Student: The target is ribosomal silencing factor RsfS from Pseudomonadota: MATAETLRDLAISVLDEHKALDIKSIDVRKQTDITDYLIIASGTSDRHLRALADAVMACMREEGVKPIGKEGLTVGDWALVDLGDVVVHVMRPEVRDFYQLERLWGELPQLRGQNEGR

The starting nanobody, numbered sequentially along its chain, is: QVQLVESGGGLVQPGGSLRLSCVASGFTSSPDLVVAMGWFRQAPGKEREGLSRIDIDGDGTTSYSDSVKGRFTISRDNAKNTVYLQMNSLKPEDTAVYYCARAYFDISTPRPLLYWGQGTQVTVSS

The predicted pose of the binder on its target:
């Protein structure tokens, strides 16, 4: 049975092998109970995003982990692969910069208290 | 129904100015974070480019791409659910379709949600 940390490390390795850019891992266990780790990476085209998501999916199936789902691939801006204990986001750089997911998760308690600019 | 509607595009001479507006409608209060609104553009045959972003809550922190910094200014009117892009010193290379975008983040299902407008054409030509 693969641990969340094992899934995290495998996903990072696969993303790196397939030339994903700027791979980040965030421990979100204190912010949500839906998943343990969030992985964020960039791809250079919609085809590259699809290849990254498919590679993560294929790697996890070889490890006996059935992905719960994937989203976003048909729009070409981002893809999400839900592995249960790990959620992987692959995004175009301009969408990632706009969204700033890393800042949101790294600053969640502060951002929730600043919803109105306190 | 969630919608973003851009306006203010058109034809302008080099060196001119335009002000784009984006009105958001159909949004209701939500436990999710409303993170930002902003502007992108896409010229024919080119990749979509992020231009500017403004935080919707808080003090309205802004950011700009290097290609427009100093020439474009983003602002907001939260009472009207509207953001603006003031575009000055326009150049032919600014010719593109300009898109408004609005970002939510659902903390409880860690899902990004990004809404796009239909776009408004800006043409900078003699």
């Amino acid at each position: 049975m693969a641990t969340a940390e094992t899934l995290r490390d495998l996903a990072i390795s696969v993303l790196d092998e397939h030339k994903a850019l700027d791979i980040k891992s965030i421990d979100v266990r204190k912010q949500t109970d839906i998943t343990d780790y969030l992985i964020i990476a960039s791809g250079t085209s919609d085809r590259h995003l699809r290849a990254l998501a498919d590679a993560v999916m294929a790697c996890m199936r070889e490890e006996g982990v059935k992905p719960i789902g994937k989203e976003g691939l048909t729009v070409g801006d981002w893809a999400l692969v839900d592995l249960g204990d790990v959620v992987v986001h692959v995004m175009r750089p301009e969408v990632r910069d706009f969204y700033q997911l890393e800042r949101l998760w790294g600053e969640l308690p502060q951002l929730r208290g600043q919803n109105e600019g306190r | 129904q969630v919608q973003l509607v851009e306006s203010g595009g058109g034809l302008v001479q080099p060196g001119g100015s335009l002000r784009l507006s984006c009105v958001a409608s159909g949004f209701t209060s939500s436990p999710d974070l409303v993170v930002a609104m902003g502007w992108f553009r896409q010229a024919p045959g080119k990749e979509r480019e992020g231009l500017s972003r403004i935080d919707i809550d808080g003090d309205g922190t802004t950011s700009y791409s290097d290609s427009v910094k100093g020439r474009f200014t983003i602002s907001r009117d939260n009472a009207k659910n509207t953001v603006y892009l003031q575009m000055n010193s326009l150049k032919p290379e600014d010719t593109a379709v300009y898109y408004c975008a609005r970002a939510y983040f659902d903390i409880s299902t860690p899902r990004p949600l990004l809404y796009w407008g239909q776009g408004t054409q800006v043409t900078v030509s003699s």

Tutor: None of these binders has been made or tested; all structures and binding effects are predictions.

Student: For the first step, compare the binder swap A36→I with the start, our reference until something beats it. Which binds more tightly?

Tutor: Neither; they are predicted to be equivalent. In CDR1, alanine only grazes target F98, while isoleucine rests against target F98, Y99 and L104. The binder also gains a hydrogen bond to target Q100 but loses one to Y99, so the changes may offset each other.

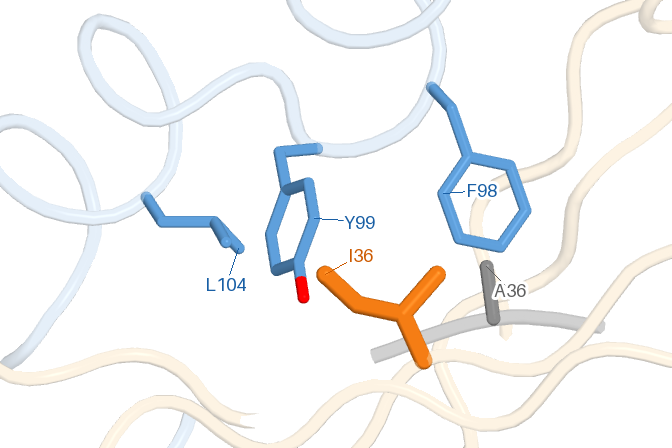
A36→I beside target F98, Y99 and L104, with the old side chain gray, the new one orange and target residues blue. Dashes in these pictures mark polar contacts in a single prediction; the description keeps to bonds found in a majority of the models.

Student: Would L113→V set this binder back?

Tutor: No, it is predicted to stand still. Either CDR3 residue hydrogen-bonds to target Y99 through its backbone, which may explain why a shorter side chain matters little.

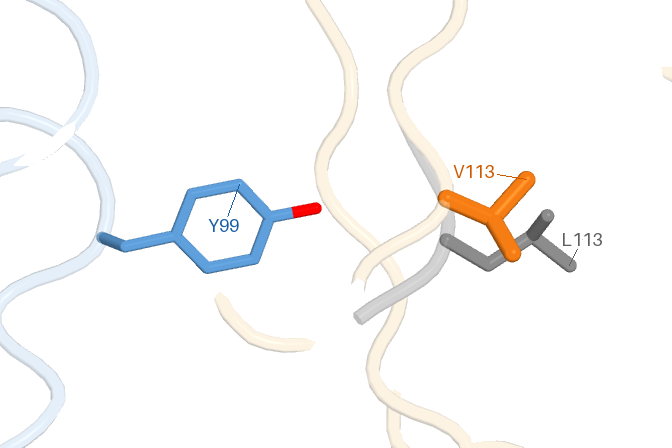
L113→V with target Y99.

Student: What does F105→I do to affinity?

Tutor: It lowers predicted affinity. This CDR3 phenylalanine lies against target L101, L104 and W105. The isoleucine variant cannot be placed reliably, so it is only an inference that this hydrophobic patch prefers a ring.

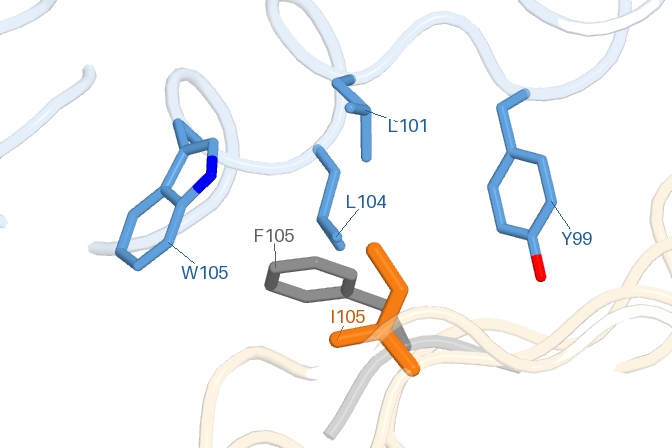
F105→I with target Y99, L101, L104 and W105.

Student: Rate P112→Q: helps, hurts, or neutral?

Tutor: It hurts predicted binding. The CDR3 proline nestles among target W78, H89 and Y99. A flexible, polar glutamine may suit those rings poorly, but its modelled position is too uncertain to tell.

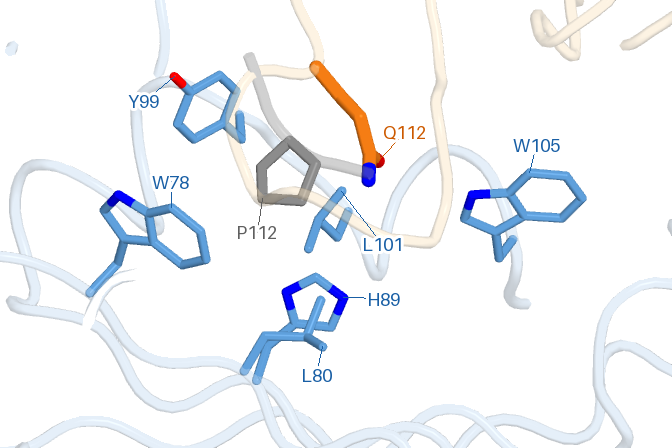
P112→Q with target W78, H89 and Y99.

Student: Does Y104→E weaken or strengthen binding?

Tutor: It strengthens predicted binding, and this variant becomes the reference. The CDR3 tyrosine has a backbone hydrogen bond to target Y99, which glutamate only brushes in this model. Meanwhile, binder R53 gains a hydrogen bond to the backbone of Y99. The benefit may be indirect, since glutamate's own contacts don't explain it.

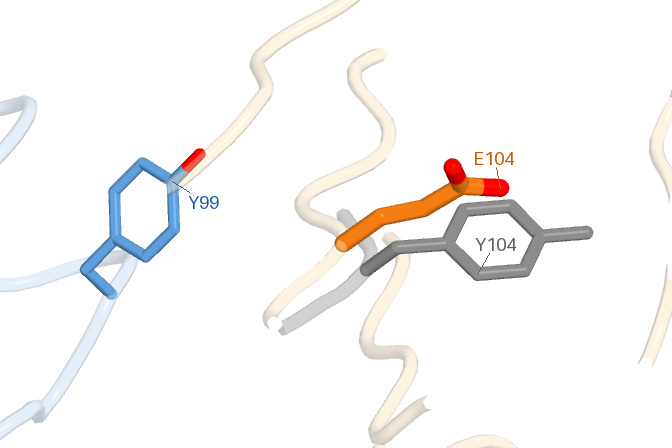
Y104→E with target Y99.

Student: Which binds more tightly, the P110→L variant or the reference?

Tutor: The variant, by a large predicted margin, so the swap is carried forward. Proline in CDR3 touches target I34 and V87. Leucine keeps both, reaches target T35 and W105, and makes a backbone hydrogen bond to H89. Nearby, binder P112 gains a backbone hydrogen bond to target W78 and contact with M91. Leucine probably fills this hydrophobic site better while freeing the loop from a proline's constraint.

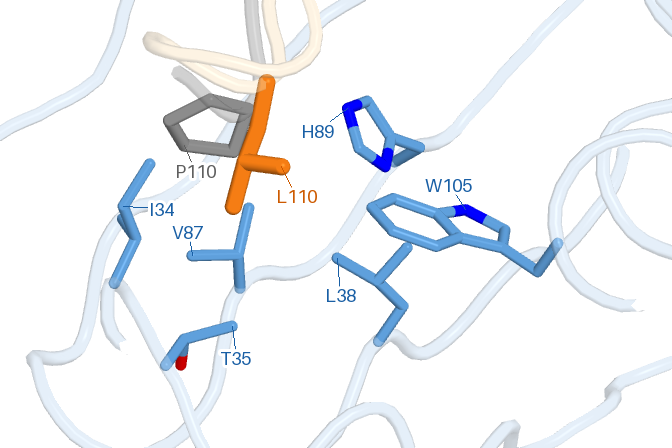
P110→L with target I34, T35, V87, H89 and W105.

Student: Would L114→W be a step backward?

Tutor: Yes, predicted binding worsens. This CDR3 leucine contacts target D77, V95 and Y99. Tryptophan picks up target F98 but gives up D77 and a backbone hydrogen bond to Y99. Binder R48 also loses its salt bridges to target D77 and E94, suggesting that the bulky ring disturbs its neighbours.

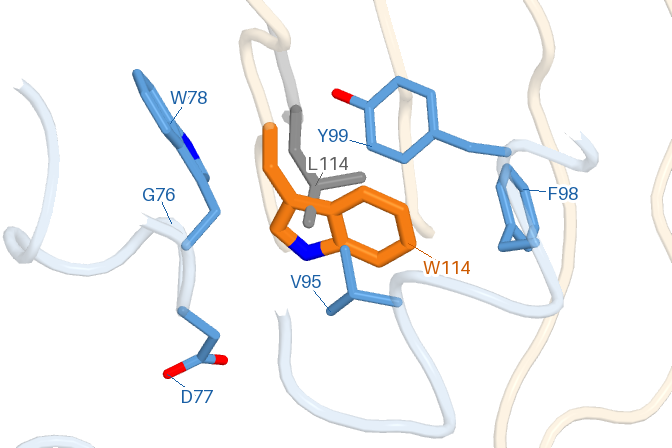
L114→W with target D77, V95, F98 and Y99.

Student: How does A36→P affect affinity?

Tutor: Predicted affinity falls sharply. The binder docks differently, with proline against target Q31 and L104 instead of alanine's light touch on F98. Since isoleucine is tolerated here, the likely problem is proline's effect on the backbone rather than its size.

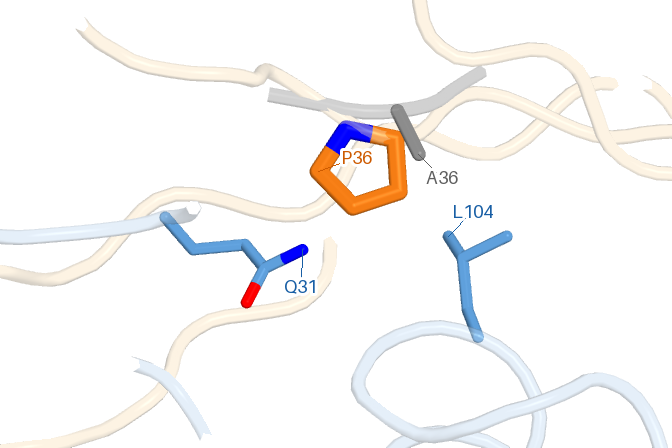
A36→P with target Q31 and L104, the old binder superimposed on the new pose.

Student: Is V34→F helpful, harmful, or neutral?

Tutor: Neutral, by prediction. Valine in CDR1 meets target L104, and phenylalanine extends to L108 and L111 as well. Covering more of that helical surface brings no clear benefit, so valine stays.

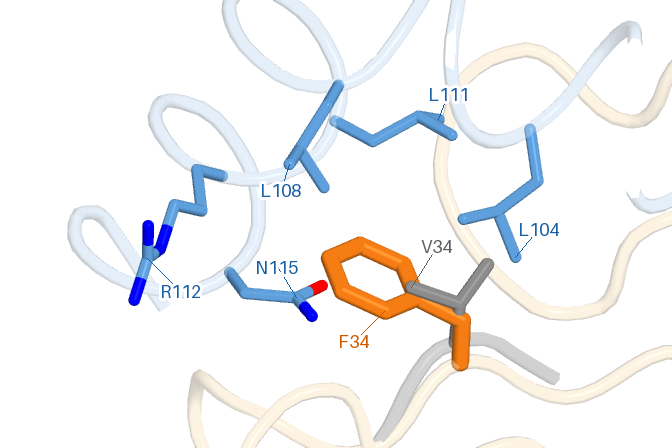
V34→F with target L104, L108 and L111.

Student: Does P112→V weaken or strengthen binding?

Tutor: It greatly weakens predicted binding. Valine still meets target W78, M91 and Y99, but lacks proline's contact with H89 and its backbone hydrogen bond to W78. Binder F105 also loses touch with target H89 and L104. With glutamine faring poorly too, proline's rigid ring probably shapes the loop for this site.

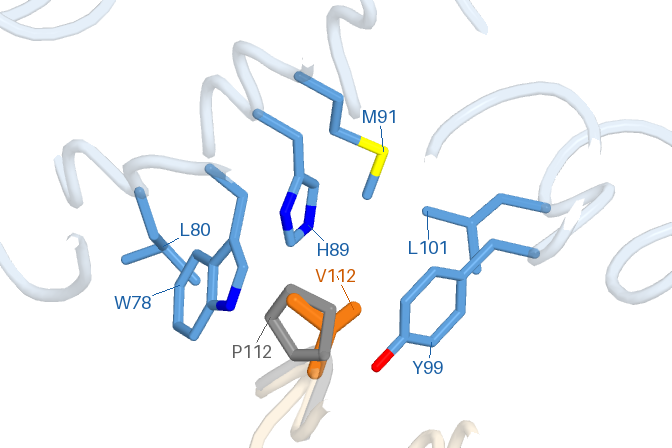
P112→V with target W78, H89, M91 and Y99.

Student: Compare the F105→Y variant with the reference: which holds the target more tightly?

Tutor: The variant is predicted to, and it becomes the reference. Tyrosine preserves phenylalanine's contacts with target H89, L101, L104 and W105, adds Y99, and hydrogen-bonds to H89. Binder L110 loses its backbone bond to that histidine, and binder P112 its contact with it. A hydroxyl with a polar partner at the edge of a hydrophobic patch seems worth the trade.

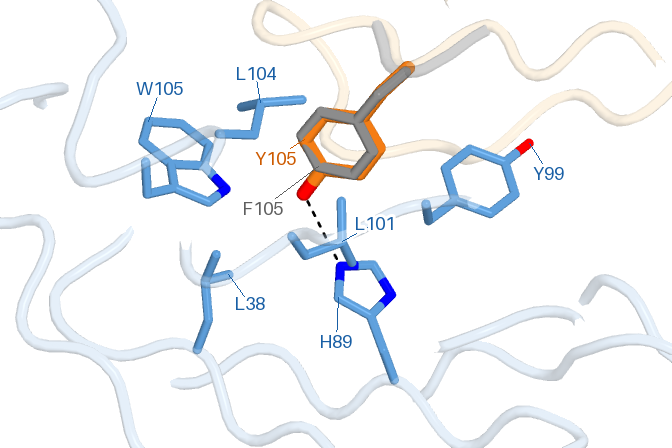
F105→Y with target H89, Y99, L101, L104 and W105.

Student: Would Y105→W be a setback?

Tutor: Yes, a large one for predicted binding. The binder's tryptophan retains target L101, L104 and W105, but loses Y99 and all contact with H89, including the hydrogen bond. Given the isoleucine result too, the site appears to favor a six-membered ring, ideally tipped with a hydroxyl.

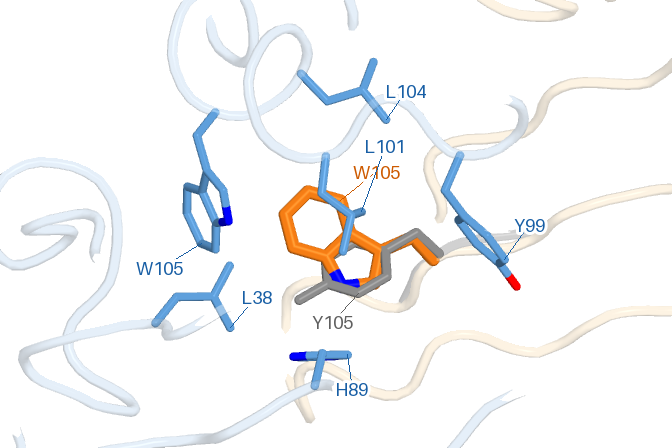
Binder Y105→W with target H89, Y99, L101, L104 and W105.

Student: What does I107→W do to affinity?

Tutor: It lowers computed affinity. This CDR3 isoleucine leans on target L108 and R112, whereas tryptophan keeps only L108. Binder L114 also loses target F98 and Y99, so accommodating the larger ring may shift the loop.

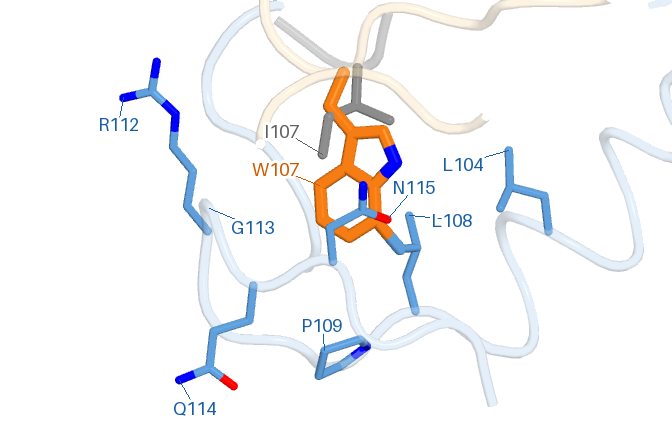
I107→W with target L108 and R112.

Student: Rate R53→K: helps, hurts, or neutral?

Tutor: It hurts modelled binding. Arginine in CDR2 lies along target F98 and Q100 and hydrogen-bonds to the backbones of F98 and Y99. Lysine keeps the F98 bond but trades Y99 for Q100, while binder S63 loses its own bond to Q100. The charge is unchanged, so arginine's broad, branched tip is probably what counts.

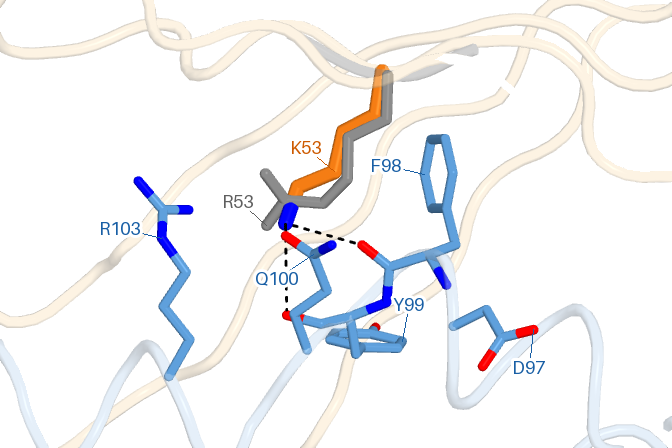
R53→K with target F98, Y99, Q100 and R103.

Student: Is binding weaker or stronger with A103→G?

Tutor: Neither; it is predicted to hold steady. The CDR3 alanine sits against target F98 and Y99, which glycine scarcely reaches. Binder A36 and T61 gain contacts with target F98 and R103 respectively, perhaps compensating. Alanine stays.

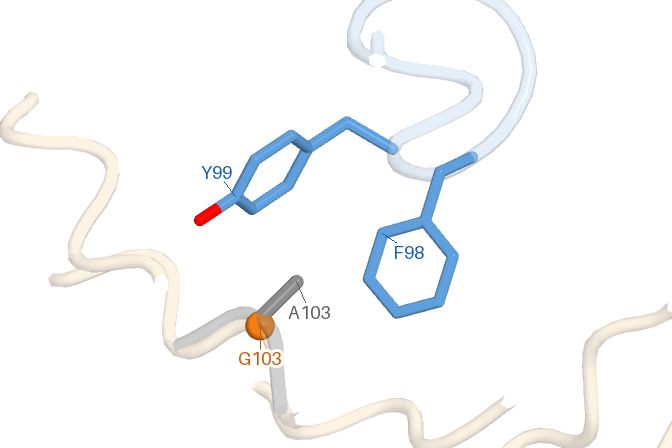
A103→G with target F98 and Y99.

Student: Between the D59→G variant and the reference, which binds more tightly?

Tutor: Neither; the predictions look equivalent. This CDR2 aspartate only skims target Q110, and glycine has no consistent partner, so there seems little to lose here.

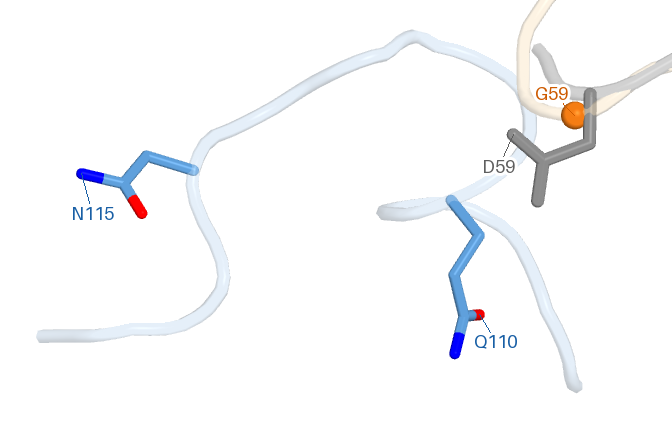
D59→G with target Q110 and N115.

Student: Would E104→F be a step backward?

Tutor: Yes, binding is expected to worsen. In these models both residues make a backbone hydrogen bond to target Y99, though with phenylalanine, binder S63 loses its bond to target Q100. Glutamate outranks both aromatic residues here, but the direct contacts don't say why.

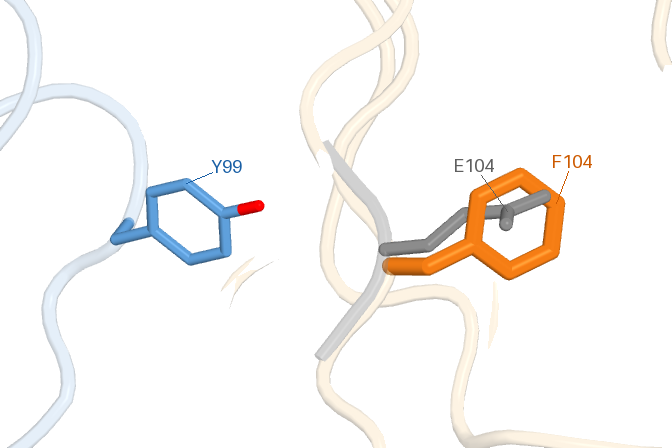
E104→F with target Y99.

Student: What does S108→T do to affinity?

Tutor: Nothing meaningful; predicted affinity holds steady. Both CDR3 residues merely graze target I34, so the extra methyl group apparently finds little to do.

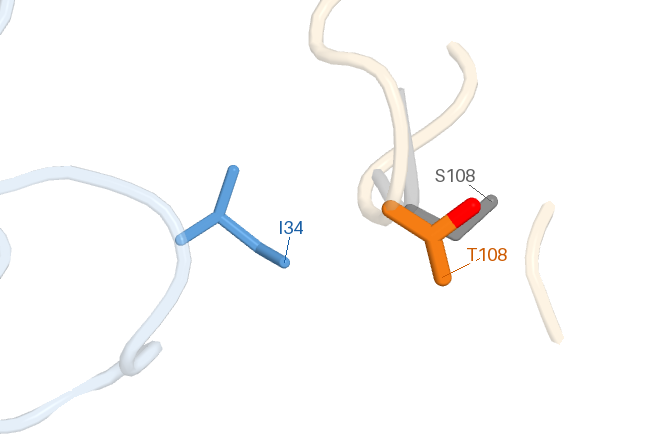
S108→T with target I34.

Student: Which design ranks highest overall?

Tutor: The one carrying Y104→E + F105→Y + P110→L. It is predicted to bind far better than the start, and its interface is modelled with confidence.

Its sequence is: QVQLVESGGGLVQPGGSLRLSCVASGFTSSPDLVVAMGWFRQAPGKEREGLSRIDIDGDGTTSYSDSVKGRFTISRDNAKNTVYLQMNSLKPEDTAVYYCARAEYDISTLRPLLYWGQGTQVTVSS

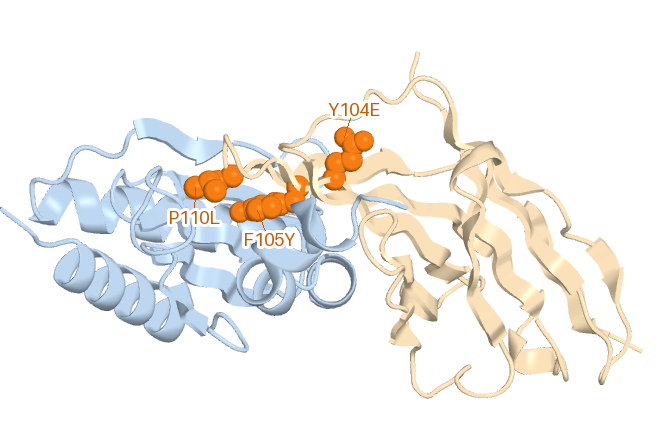
The whole final complex, with the target pale blue, the binder pale orange and side chains that differ from the start as orange spheres.

Student: So what does RsfS want from a binder?

Tutor: The predictions favor a CDR3 closely fitted to its hydrophobic surface. That means binder L110 against target I34, T35, V87 and W105; a rigid proline at binder 112 among target W78, M91 and Y99; and tyrosine at binder 105, covering target L101, L104 and W105 while hydrogen-bonding to H89.

They also favor glutamate over phenylalanine or tyrosine at binder 104, and arginine at 53 to engage the target's backbone. Around this core, modelled salt bridges join binder R48 to target D77 and E94, binder D55 to target R103, and binder R111 to target E71, though no step isolates their value.

The swaps tried at binder 34, 59, 103, 108 and 113 make little predicted difference. The ones to avoid are tryptophan at 105, 107 or 114, isoleucine at 105, lysine at 53, proline at 36, and glutamine or valine at 112. Added bulk is favored where it reaches new partners while leaving the surrounding contacts largely intact.